Antibody variants against a glyoxalase-like domain protein

The target was a glyoxalase-like domain protein from Planctomycetaceae.

Target sequence, possibly a single domain of the protein: MRIEHFAIYAEDTIELADWYCEKFGLKVVFRNEQQPPVFFVADESGMSIEIIGRPPRAQPIDFGDVFHFAFIVDDFDATVAELTAKGVPFEDEIQFADGAVRICYFADPAGNRGQVVYRSQPL

Starting antibody Fv, numbered sequentially along each chain: VH: QVELVQSGAEVKKPGESLKISCKGSGYKFRYYWLGWVRQAPGKGLEWMGIIWPVVSLTRYSPSFQGQVTISADKSISTAYLQWSSLKASDTAMYYCARMGGLGKKSSLDYWGQGTLVTVSS VL: DIALTQPASVSGSPGQSITISCTGTSSDPGYKLVFSWYQQHPGKAPKLMIYEDSKRPSGVSNRFSGSKSGNTASLTISGLQAEDEADYYCSSLRVKKVAFVFGGGTKLTVL

All structures and binding effects described here were predicted by computer, and none was measured in an experiment.

The first mutant combined heavy-chain Ser106 to Thr with light-chain Val95 to Ile. Computed against the starting design, the pair was negative for binding. Ser106 had made a backbone-to-backbone hydrogen bond with target Ala85, and Val95 had rested against Ala81 and Thr84 in the same target helix. Each change added a carbon, which may have crowded that helix, but the mutant could not be placed reliably on the target, and neither change was tested alone. The starting design remained the current lead.

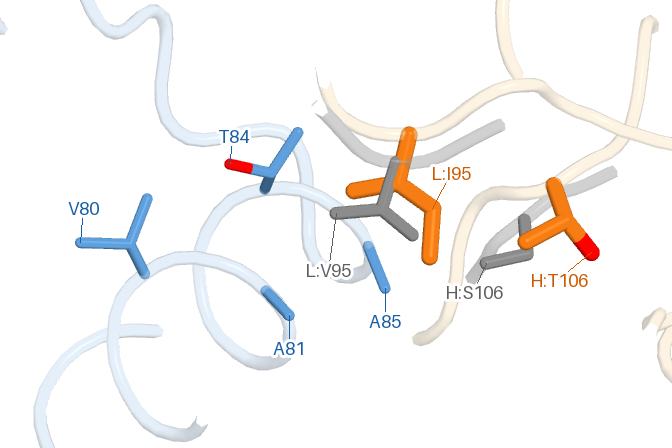
Light-chain Val95 to Ile and heavy-chain Ser106 to Thr near target Ala81, Thr84 and Ala85, with old side chains in gray, new ones in orange and target residues in blue. Dashes in these pictures mark polar contacts in a single prediction; some don't hold up in repeat predictions, and the text doesn't count them.

My read on heavy-chain Trp52 to Phe, going by the prediction, was a probable loss in affinity. In CDR-H2, the tryptophan had lain against target Pro89 and Pro109 and hydrogen-bonded to the backbone of target Ala107. The mutant gave no dependable structure, but a smaller ring lacking the indole NH would plausibly weaken the packing and forfeit the bond. Trp52 was kept.

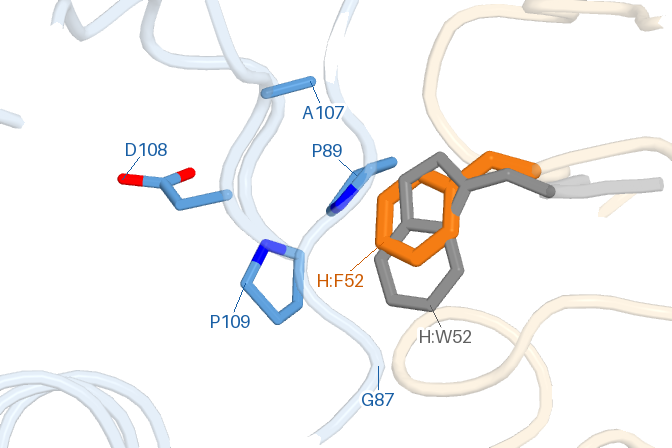
Heavy-chain Trp52 to Phe, with target Pro89, Ala107 and Pro109.

What happened to predicted binding with heavy-chain Arg30 to Asn was that it went up. This CDR-H1 arginine had only grazed target Glu11 and Pro109, and the asparagine just brushed Pro109. The new contacts arose elsewhere in the heavy chain: Lys28 formed a salt bridge with target Asp12, Tyr31 reached target Leu16, and Val55 met target Phe63. A shorter side chain at the rim may have let its neighbors settle more closely. This mutant became the current lead.

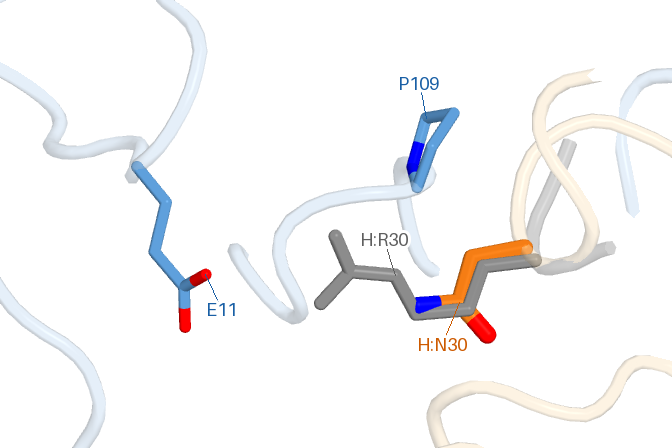
Heavy-chain Arg30 to Asn, beside target Glu11 and Pro109.

Binding-wise, the heavy-chain Tyr31 to Asn mutant was predicted to be severely impaired. In the current lead, the tyrosine nestled among the target's helical Glu15, Leu16 and Trp19 and its loop residue Pro109, and hydrogen-bonded to the Leu16 backbone. No trustworthy complex emerged with asparagine, which was probably too short and polar to fill this largely hydrophobic site.

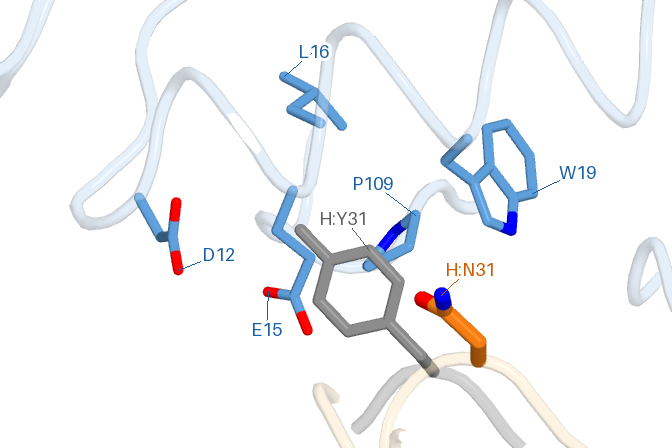
Heavy-chain Tyr31 to Asn, among target Glu15, Leu16, Trp19 and Pro109.

Upon changing heavy-chain Tyr31 to Leu, the complex was predicted to form far less readily than with the current lead. Its geometry was uncertain, but leucine offered neither a flat ring for the site around target Trp19 nor a hydroxyl for hydrogen bonding. Hydrophobicity alone therefore seemed insufficient, and Tyr31 stayed.

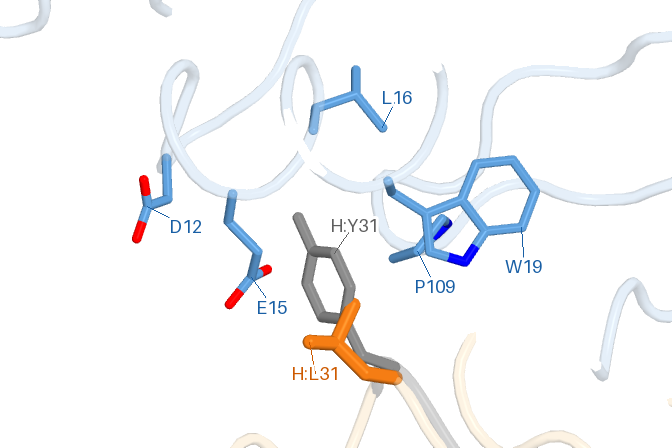
Heavy-chain Tyr31 to Leu, among target Glu15, Leu16, Trp19 and Pro109.

The next mutant paired heavy-chain Lys28 to His with heavy-chain Trp52 to Phe. Computed against the current lead, it was strongly negative for binding. Lys28 had formed a salt bridge with target Asp12 and leaned on target Glu15, and a shorter, mostly neutral histidine would be unlikely to keep that bridge. This may have compounded the cost of removing the indole from the target's prolines, though without a reliable structure or a separate histidine mutant the loss could not be apportioned. Both changes were dropped.

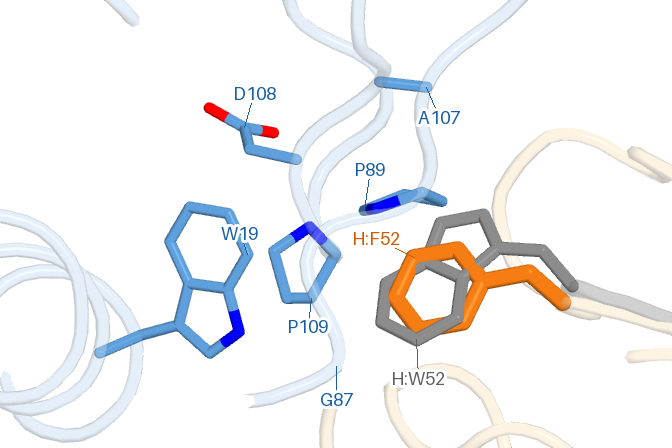
Heavy-chain Trp52 to Phe, with the mutant laid onto the earlier design's pose near target Pro89, Ala107 and Pro109.

For heavy-chain Trp52 to Pro, my read of the prediction was a probable large loss in affinity. The modelling did not settle on a binding position. Proline could hardly span target Pro89 and Pro109, had no hydrogen to donate to target Ala107, and might also have distorted CDR-H2. The current lead stood.

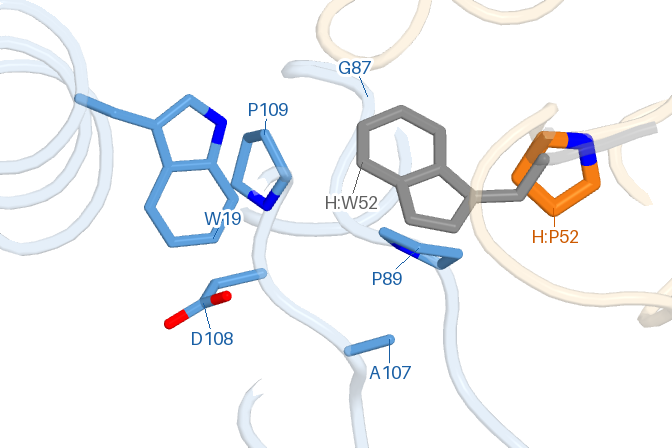
Heavy-chain Trp52 to Pro, with target Trp19, Pro89, Ala107 and Pro109.

With heavy-chain Val55 to Ile and heavy-chain Ser107 to Val together, predicted binding went up. Isoleucine touched target Phe63 and Ala107, as valine had, and perhaps filled that hydrophobic patch more fully. Heavy-chain position 107, in CDR-H3, made no lasting target contact before or after, so any effect there was presumably indirect. Meanwhile, heavy-chain Ser106 gained a further hydrogen bond to the backbone of target Ala85, light-chain Val95 came to rest on the same alanine, and heavy-chain Leu102 lost its packing against target Glu22. Neither change could be credited alone, and both were carried into the current lead.

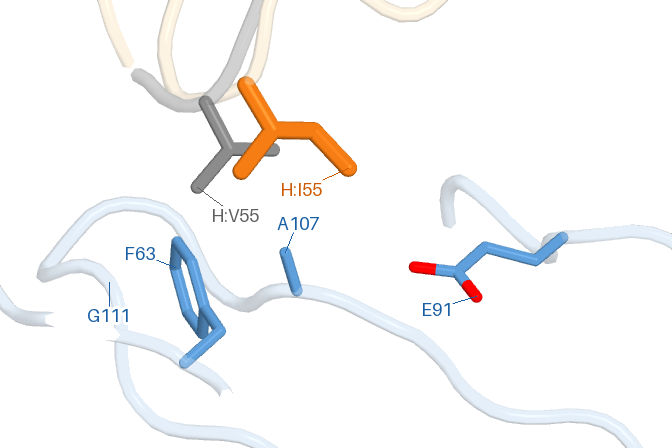
Heavy-chain Val55 to Ile, near target Phe63, Glu91, Ala107 and Gly111.

Binding-wise, the mutant carrying heavy-chain Trp33 to Met and heavy-chain Trp52 to Phe was computed to be greatly impaired. Trp33 had covered target Gly87 and Pro89 and hydrogen-bonded to the Gly87 backbone. Both tryptophans thus met the same proline while each held a piece of target backbone, and neither replacement side chain could donate such a bond. That offered a likely explanation, although no clear binding arrangement emerged and the share due to Trp33 was not isolated. The pair was set aside.

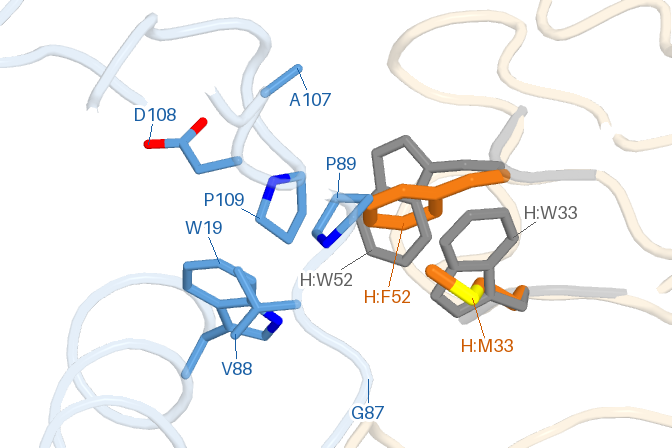
Heavy-chain Trp33 to Met and Trp52 to Phe, laid onto the earlier design's pose near target Gly87, Pro89, Ala107 and Pro109.

Upon changing heavy-chain Arg59 to Gly, the modelled complex formed much less readily. The CDR-H2 arginine had made a salt bridge with target Asp92 and a hydrogen bond to the backbone of target Phe90, whereas glycine kept no persistent contact. Heavy-chain Leu57 picked up packing against target Glu91, but light-chain Lys96 now lay near the like charge of target Arg102. Losing the polar anchor, perhaps with some added repulsion, apparently outweighed the new packing. Arg59 was retained.

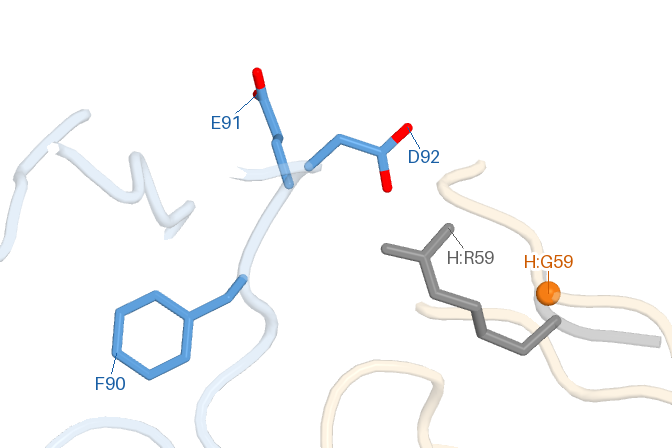
Heavy-chain Arg59 to Gly, beside target Phe90, Glu91 and Asp92.

Computed against the current lead, heavy-chain Val54 to Leu was sharply negative for binding. Valine had sat against target Pro109, which heavy-chain Tyr31 and Trp52 also touched. The longer leucine may not have fitted this shared space, though the mutant's placement was too uncertain to show a clash. Val54 stayed.

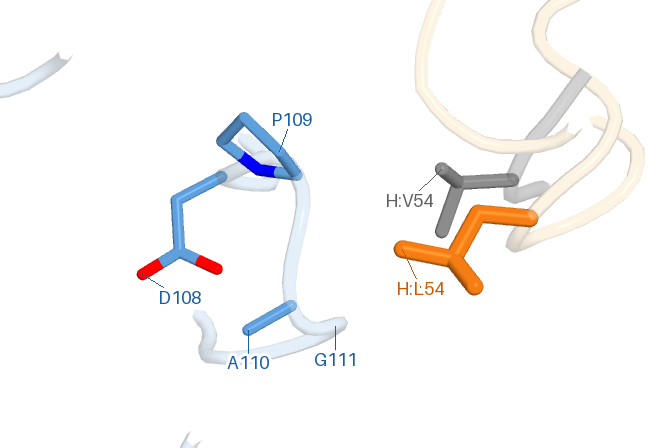
Heavy-chain Val54 to Leu, along target Asp108, Pro109, Ala110 and Gly111.

My read on heavy-chain Lys28 to Tyr was a probable steep loss in predicted affinity. Lysine had supplied a flexible, positively charged side chain beside target Asp12 and Glu15. Tyrosine yielded no convincing complex, and, as with the earlier histidine, the likely problem was a missing charge opposite this acidic patch. The change was not kept.

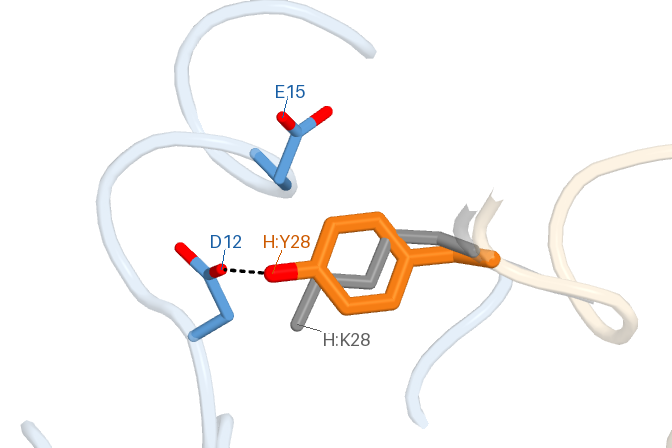
Heavy-chain Lys28 to Tyr, facing target Asp12 and Glu15.

What happened to modelled binding with heavy-chain Trp52 to Tyr was that it went down steeply. Its new contacts could not be established. Tyrosine had both a ring and a hydrogen-bond donor, but presumably could not cover target Pro89 and Pro109 while reaching the target Ala107 backbone. Together with phenylalanine and proline, it suggested that the indole's size and shape mattered. The current lead was unchanged.

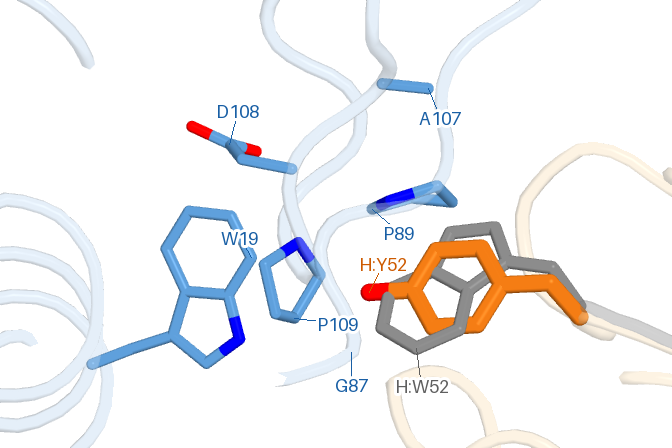
Heavy-chain Trp52 to Tyr, laid onto the earlier design's pose near target Pro89, Ala107 and Pro109.

Binding-wise, the light-chain Val95 to Thr mutant was predicted to be improved. In CDR-L3, threonine kept valine's contacts with target Ala81, Thr84 and Ala85, while light-chain Leu93 newly touched that same Ala85. Exchanging a methyl for a hydroxyl preserved the branched shape and may have suited a partly exposed helix surface. No new hydrogen bond to the target appeared, however, so the contacts explained the gain only in part. The change was kept.

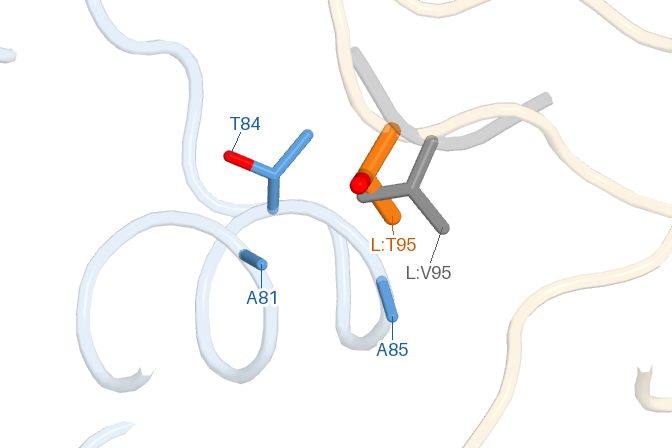
Light-chain Val95 to Thr, against target Ala81, Thr84 and Ala85.

That mutant was the best design overall and was predicted to bind far better than the start. It carried heavy-chain Arg30 to Asn, Val55 to Ile and Ser107 to Val, plus light-chain Val95 to Thr.

Final sequence: VH: QVELVQSGAEVKKPGESLKISCKGSGYKFNYYWLGWVRQAPGKGLEWMGIIWPVISLTRYSPSFQGQVTISADKSISTAYLQWSSLKASDTAMYYCARMGGLGKKSVLDYWGQGTLVTVSS VL: DIALTQPASVSGSPGQSITISCTGTSSDPGYKLVFSWYQQHPGKAPKLMIYEDSKRPSGVSNRFSGSKSGNTASLTISGLQAEDEADYYCSSLRTKKVAFVFGGGTKLTVL

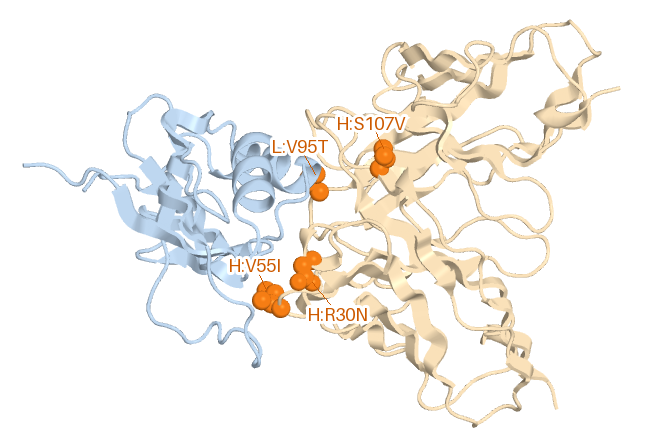
The whole final complex, with the target in pale blue, the antibody in pale orange and the side chains that differ from the start as orange spheres.

For this target, the predictions favored an aromatic heavy-chain core that combined packing with hydrogen bonds to the target backbone: Tyr31 at target Leu16 and Trp19, Trp52 across target Pro89 and Pro109, and probably Trp33 at target Gly87. They also favored positive charges at heavy-chain Lys28 and Arg59, opposite target Asp12 and Asp92. Around these, the preferred heavy chain had a compact Val54, a short Asn30, and Ile55 together with Val107, while heavy-chain Ser106 and light-chain Leu93 and Thr95 met the target helix at Ala85.

The predictions argued against replacing the core aromatics, even with other rings, removing either positive charge, or adding bulk at heavy-chain position 54 or jointly at heavy-chain 106 and light-chain 95. They favored leaving the aromatic and charged anchors intact and making modest adjustments around them.